# Side-chain replacements in a minibinder against a Corynebacterium DUF402 protein

The target was a DUF402 domain-containing protein from Corynebacterium.

Target sequence: MADLHPVKEETFAISEMTNIDPKGFTREVDIYRVIPTPRGDVLYMARTTPGHPRFHYLESWLIPHLAIRVNKFHFFEGISPTQDLYIDIALIDNSDADVWHTKDIYIDVVTHHGSRIQMLDLDELGEAISAGVVALDDVHAGLTSAQRVMDGIYLHGSARMWLEQEGVQLHSEVK

Starting binder sequence: GINLTGDEVVNNPEWKATAQRLMLELYDADPSKWADIVAKLSDEELDILMAFYLKYQHYMGLPDSMSDFLDKLVQ

Predicted starting complex, target first:
Amino acid sequence: MADLHPVKEETFAISEMTNIDPKGFTREVDIYRVIPTPRGDVLYMARTTPGHPRFHYLESWLIPHLAIRVNKFHFFEGISPTQDLYIDIALIDNSDADVWHTKDIYIDVVTHHGSRIQMLDLDELGEAISAGVVALDDVHAGLTSAQRVMDGIYLHGSARMWLEQEGVQLHSEVK
Amino acid sequence: GINLTGDEVVNNPEWKATAQRLMLELYDADPSKWADIVAKLSDEELDILMAFYLKYQHYMGLPDSMSDFLDKLVQ
């Protein structure tokens, strides 16, 4: 089992075309697009993932009003992943329109081709709560989001169908 | 110590291919096997892997357990 980590935070600096990882290192971003929806703005990000052994590109949709970050990884040719979407439960602050911030609340929901869904890392959240390294208000918001994600997928049959009902279309700009 | 830079590794096609192969081997293996895999590497292979990881560690998005393992390796 991995060591317990503090709450991971990232920064998305839109005008700078950069993403700052939880350790403060800067990554270059190829595309940022702010997508207005009736329920709030969504931030689209696309960047390379140099060095990763299985995938070479990442697209993300940061959705503050749902408290999620939806990730689509693009795998190397010859790899046949069952994974479709990797959904981080994350609190997203876009009070500064140009610089968005995320707090990752440990829980991930992974969707697969063929309708299988996994919820991951609830045990790690439990350990973080017991260790006092995550604020209880953030836990409440994160659990509320996780419940909403699972209910939405169950009710609508897929993450994409659920997100369309929420007014969010996951339009990939990468083939 | 590390005798290579990440730039040297990625600019040498054979070293780059070696780094990518080793990263994939670790990624696909059960975490309980990682120490054994690394223990069998030649000094050159280990230098290639470490230099490649140091160059790209912040871009990859590896699972926490794997990044924890590799962070300890390069210390």

All structures and binding outcomes described here were computed, not measured.

## Polar positions on helices 5 and 2

The first round made the replacement D64->N in helix 5 of the binder. The aspartate had rested against the target's H5 and formed a salt bridge with K8, while lying near the like charge of E124. Set against the starting design, the variant was predicted to be an equivalent binder. N64 kept the H5 contact and hydrogen-bonded to K8, so the loss of one charge attraction may have been offset by relief from repulsion. The starting design remained the current lead.

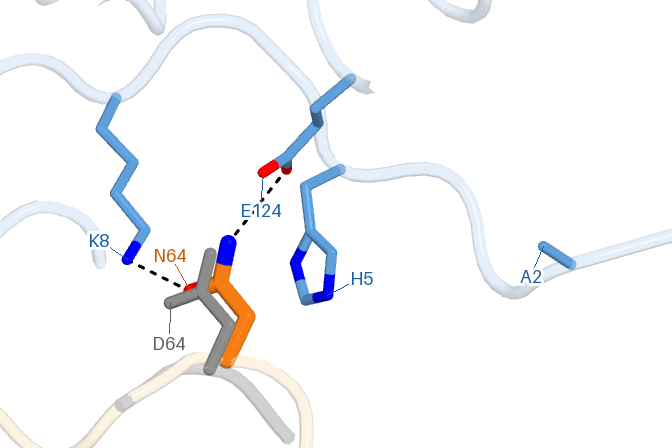
The D64->N replacement beside target residues A2, H5, K8 and E124, with the old side chain in gray, the new one in orange and the target's residues in blue. Here and below, any dashes link polar atoms that lie close in one sampled model; only those that persist from model to model count as bonds in the text.

Round 2 introduced D28->S in helix 2, where the aspartate had formed a salt bridge with the target's R54. Computationally, this binder bound comparably to the current lead. S28 made no lasting contact, and the binder's L24 also lost touch with R54. The salt bridge apparently contributed little, as is common for ion pairs exposed to water. D28 was retained.

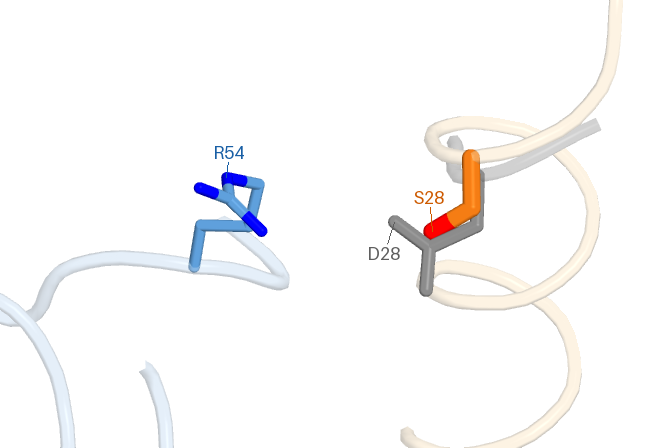
The D28->S replacement with target residue R54.

In round 3, Q20->E altered a helix 2 residue that had no consistent contact with the target. The variant's predicted binding was judged better than that of the current lead. E20 made no consistent contact either, so the contacts did not explain the gain, although a longer-range effect of the added charge was possible. This variant became the current lead.

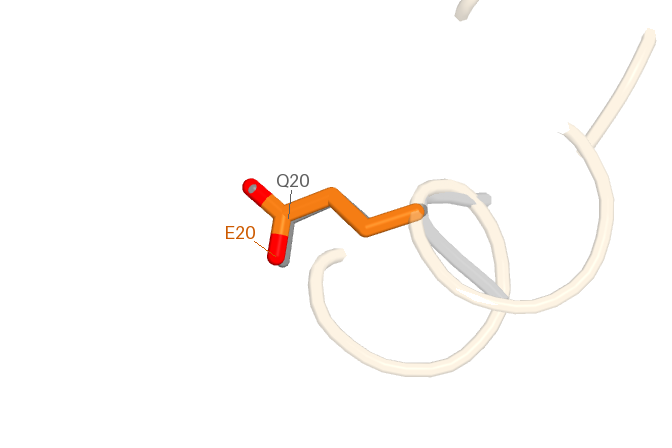
The Q20->E replacement, with no target residue close enough to be drawn.

## Residues facing the target's G51 to R54 loop

Round 4 tested M60->I in the binder's loop between helices 4 and 5, where methionine had lain against the target's G51 and H52. With this replacement, the binder was expected to bind far less strongly than the current lead. No reliable bound arrangement emerged. Isoleucine branches close to the backbone, and it may have been unable to follow the surface as the flexible methionine did. M60 was kept.

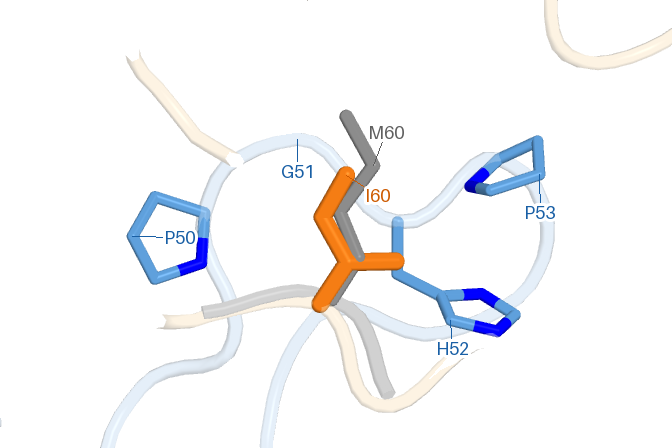
The M60->I replacement with target residues P50, G51, H52 and P53.

Round 5 made M23->D in helix 2, at a methionine that had packed against the target's P53. Relative to the current lead, the variant was a much weaker binder in the prediction. It could not be placed on the target with confidence. A short, charged side chain was probably a poor partner for the nonpolar proline ring, and the replacement was discarded.

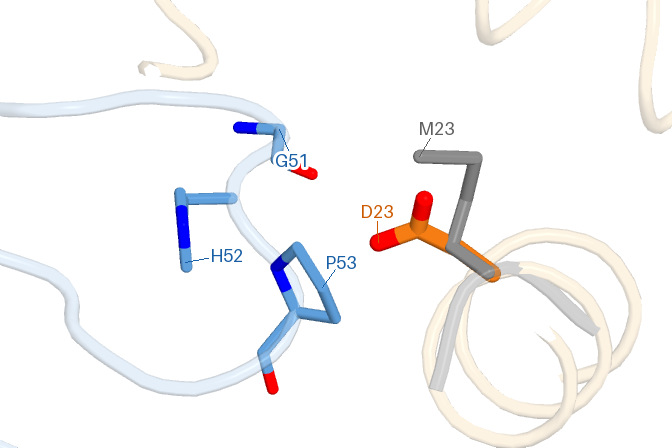
The M23->D variant laid onto the earlier design's pose, with target residues G51, H52 and P53.

One helical turn along, round 6 introduced Y27->A, where tyrosine had touched the target's H52, P53 and R54. The binder carrying alanine was computed to bind favorably compared with the current lead. A27 still touched P53, and a backbone hydrogen bond to R54 appeared. Removing the large ring may have let helix 2 settle more comfortably against the target's loop. The variant, now carrying E20 and A27, became the current lead.

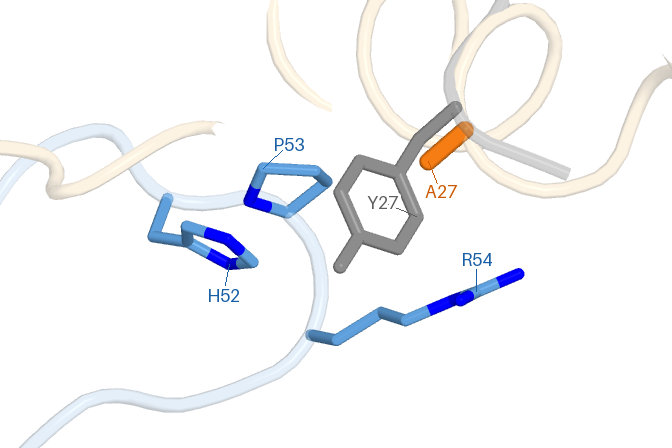
The Y27->A replacement with target residues H52, P53 and R54.

## Helix 5 and position 27

Round 7 examined D68->P in helix 5. The aspartate had hydrogen-bonded to the target's H5 and to the backbone of D3, while lying near the negative D3 side chain. Modelled binding was judged far worse than that of the current lead. P68 had no persistent target contact, and the binder's S65 lost its packing against the target's A2. Proline could not supply the aspartate's hydrogen bonds and probably also distorted the helix, so the two effects could not be separated. D68 stayed.

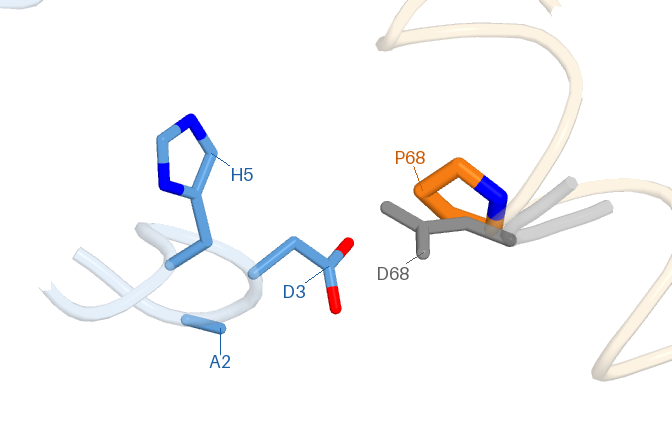
The D68->P replacement with target residues A2, D3 and H5.

Round 8 applied D64->E to the aspartate that touched the target's H5 and paired with K8 near E124. So modified, the binder was predicted to bind much less strongly than the current lead. E64 preserved both the H5 packing and the K8 salt bridge, but the binder's S65 lost the target's A2, and its D68 lost the hydrogen bond to H5. The extra methylene may have shifted helix 5 away from the target's N-terminal segment. The replacement was not adopted.

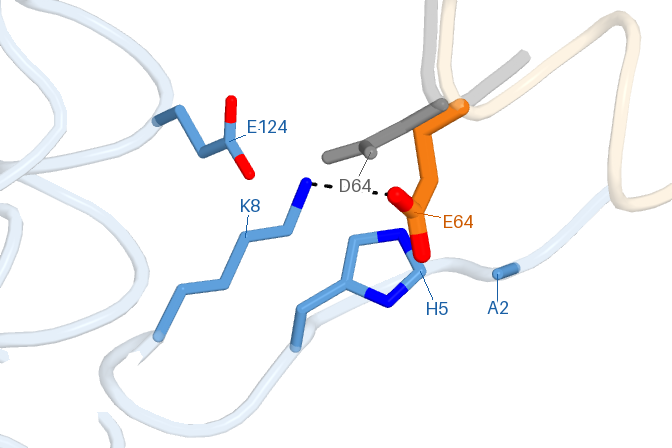
The D64->E replacement with target residues A2, H5, K8 and E124.

In round 9, A27->M replaced the alanine that touched the target's P53 and made a backbone hydrogen bond to R54. Against the current lead, the variant was computed to be a far weaker binder. M27 packed against H52 and P53 without that hydrogen bond. The binder's L24 gained contact with the target's R54, and its H58 with D21 and K23, but S65 and D68 lost their respective contacts with A2 and H5. The larger side chain may have tilted the binder at the expense of helix 5. A27 was kept.

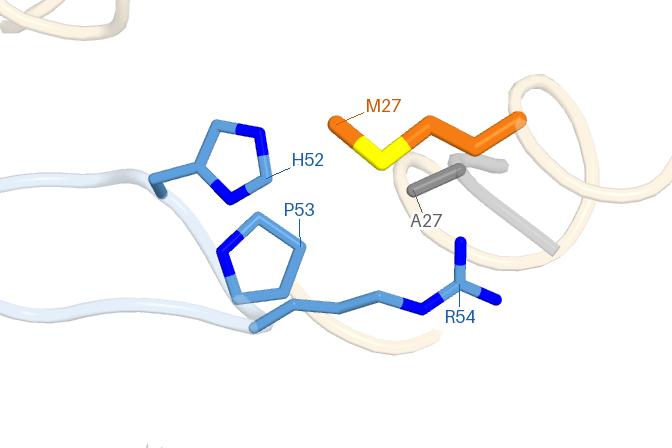
The A27->M replacement with target residues H52, P53 and R54.

Round 10 made D64->H, again at the aspartate beside the target's H5, K8 and E124. Computationally, this binder bound unfavorably compared with the current lead. H64 packed against H5 and K8 with no salt bridge, and the contacts of the binder's S65 with A2 and D68 with H5 again disappeared. Asparagine had been tolerated in the starting design, whereas glutamate and histidine were not tolerated here, suggesting that size mattered more than charge. D64 remained.

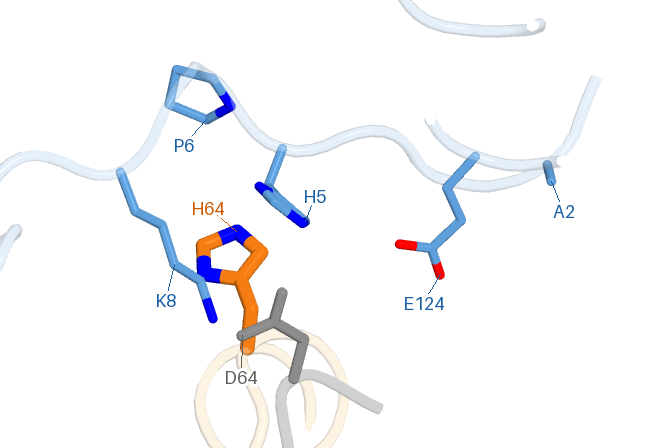
The D64->H replacement with target residues A2, H5, P6, K8 and E124.

## The loop between helices 4 and 5

Round 11 introduced H58->S. In the current lead, this histidine lay against the target's F25 and made a backbone hydrogen bond to R27. The variant's computed binding was judged worse. S58 retained both interactions, and the binder's Q57 also reached F25, while its S65 lost the target's A2. The contacts offered only a partial explanation, though serine presumably covered the aromatic ring less well than histidine. The current lead was unchanged.

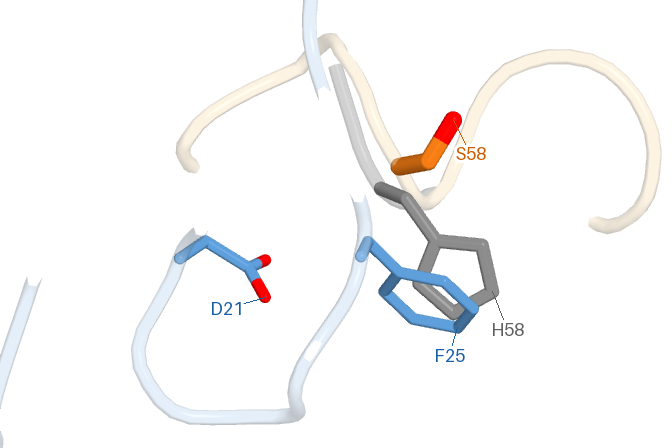
The H58->S replacement with target residues D21 and F25.

Round 12 tested L62->G, at a leucine that had rested on the target's H52. With glycine there, the binder was expected to bind far less strongly than the current lead. The prediction gave no dependable complex. Removing the side chain probably both sacrificed nonpolar packing and loosened the binder's loop. L62 was retained.

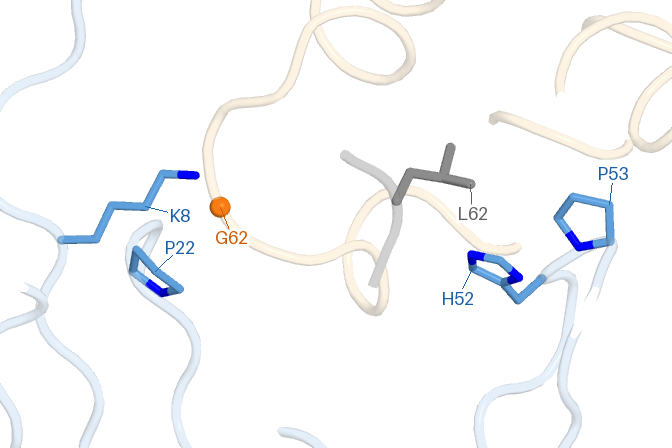
The L62->G variant laid onto the earlier design's pose, with target residues K8, P22, H52 and P53.

In round 13, G61->Q replaced a glycine that had only grazed the target's H52 and F55. Set against the current lead, the variant was predicted to be a stronger binder. Q61 packed against the target's F55, L58 and F73, and the binder's H58 regained a hydrogen bond to D21 seen in the starting design. Although glutamine ends in a polar amide, its methylenes can lie against nonpolar groups, and it probably filled space that glycine had left empty. The variant, with E20, A27 and Q61, became the current lead.

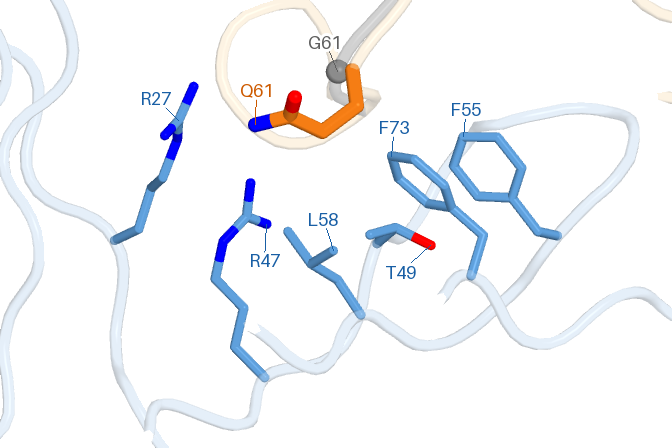
The G61->Q replacement with target residues R27, R47, T49, F55, L58 and F73.

## Helix 2 and the loop's junction with helix 5

Round 14 made A27->E, where the alanine now touched only the target's P53. The resulting binder was modelled as binding very unfavorably compared with the current lead. E27 hydrogen-bonded to H52 and formed a salt bridge with R54, but lost P53. The binder's L24 gained contact with R54, and its D64 packed against K8 and moved away from E124, while D68 lost its hydrogen bond to H5. The new polar interactions apparently could not compensate for a larger side chain at this site, and A27 stayed.

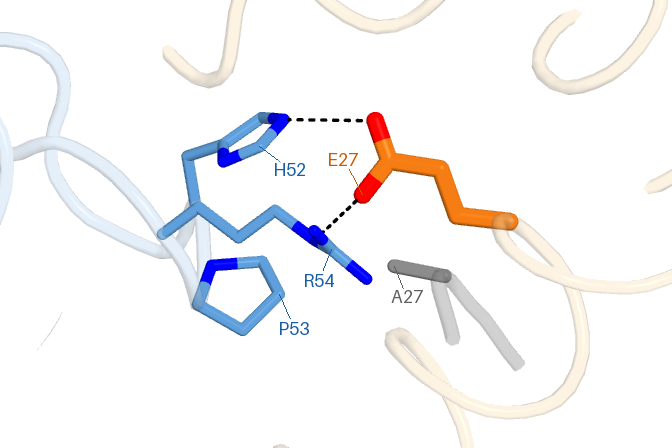
The A27->E replacement with target residues H52, P53 and R54.

Round 15 tried A27->L at the same alanine beside the target's P53. Predicted binding was judged worse than that of the current lead. L27 kept the P53 contact, and the binder's L24 and H58 reached the target's R54 and K23, respectively. However, the binder's D64 approached the like charge of D104, and D68 again lost its bond to H5. Tyrosine, methionine, glutamate and leucine had each fared worse than alanine, pointing to limited room whatever the chemistry. The replacement was set aside.

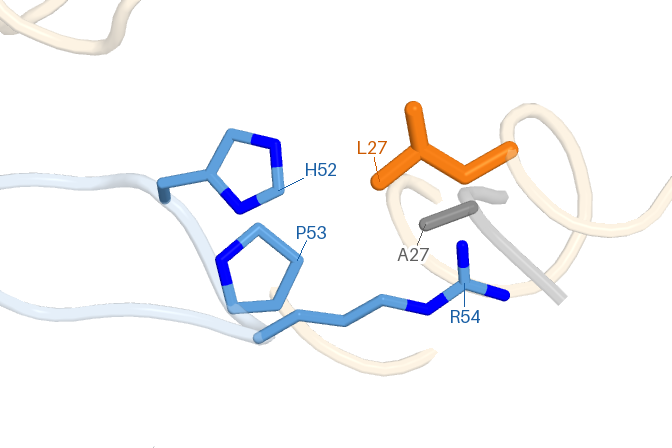
The A27->L replacement with target residues H52, P53 and R54.

Round 16 introduced S65->G in helix 5, where serine had packed against the target's A2. This change was predicted to make the binder bind much less strongly than the current lead. No trustworthy binding mode was found. Glycine removed the side chain that met A2 and, being unfavorable in helices, may also have destabilized helix 5. S65 was kept.

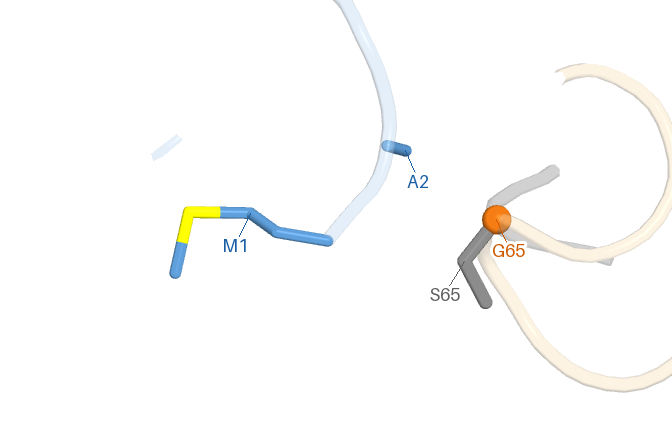
The S65->G variant laid onto the earlier design's pose, with target residues M1 and A2.

Round 17 repeated M60->I, now with A27 and Q61 present and the methionine still against the target's G51 and H52. Compared with the current lead, the variant was computed to be a far weaker binder. Once more it lacked a convincing bound position. The recurrence in a different background supported the inference that branching near the backbone did not suit this site, and M60 remained.

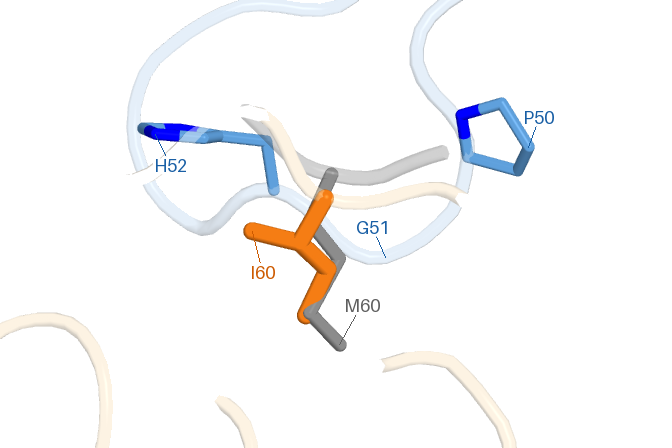
The M60->I replacement with target residues P50, G51 and H52.

Round 18 made L24->Y in helix 2, at a leucine that packed against the target's P53. In the calculation, this binder bound unfavorably compared with the current lead. Y24 kept the P53 contact and extended to I79. The contacts did not account for the decline, although the ring may have been too bulky to sit well there. L24 was retained.

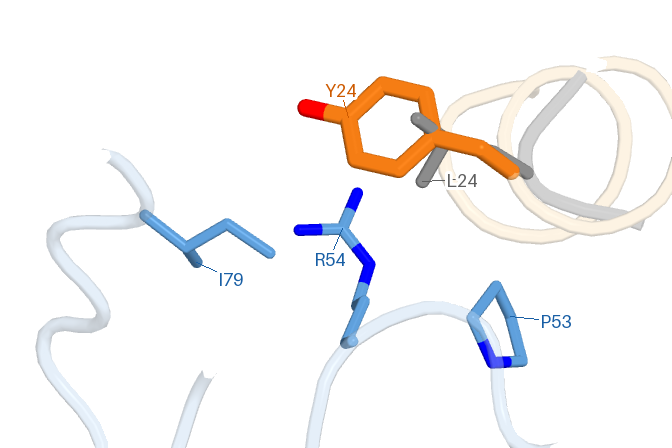
The L24->Y replacement with target residues P53, R54 and I79.

## The assembled interface

The best design was that of round 13, which combined Q20->E, Y27->A and G61->Q. It was predicted to bind far better than the starting design, and its interface was modelled with confidence.

Final binder sequence: GINLTGDEVVNNPEWKATAERLMLELADADPSKWADIVAKLSDEELDILMAFYLKYQHYMQLPDSMSDFLDKLVQ

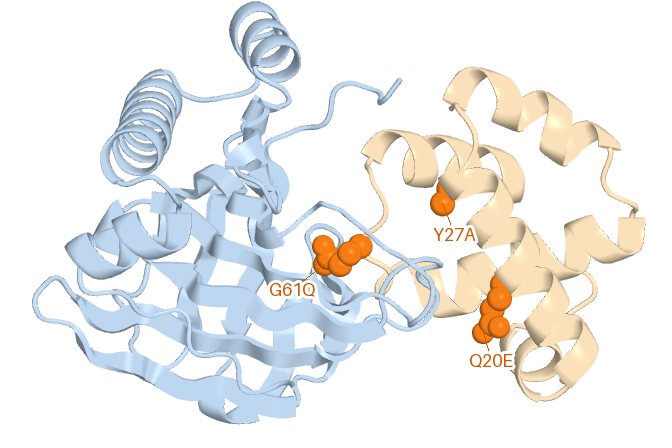
The whole final complex, with the target in pale blue, the binder in pale orange and the side chains that differ from the start as orange spheres.

The predictions favored largely nonpolar packing around the target's P50 to P53 segment. On helix 2, this meant methionine at 23, leucine at 24 and a small alanine at 27, all against P53. Glutamate was preferred to glutamine at 20 for no evident structural reason, while the salt bridge from D28 to the target's R54 appeared dispensable.

In the binder's loop, the predictions favored histidine at 58 against the target's F25 and D21, unbranched methionine at 60 against G51 and H52, and leucine at 62 against H52. Glutamine at 61 supplied the reach to touch the target's F55, L58 and F73. The binder's F52, Y56 and Y59 also packed on P50 or G51, but were never varied.

On helix 5, the predictions favored short polar side chains: aspartate or asparagine at 64 beside the target's H5 and K8, serine at 65 against A2, and aspartate at 68 bonded to H5 and the D3 backbone. The salt bridges from the binder's D71 and K72 to the target's K23 and D3 went untested.

The predictions disfavored larger side chains at binder positions 24, 27 and 64, aspartate at 23, serine at 58, isoleucine at 60, glycine at 62 or 65, and proline at 68. Added contacts did not ensure better predicted binding, particularly when helix 5 loosened its hold on the target's N-terminal segment.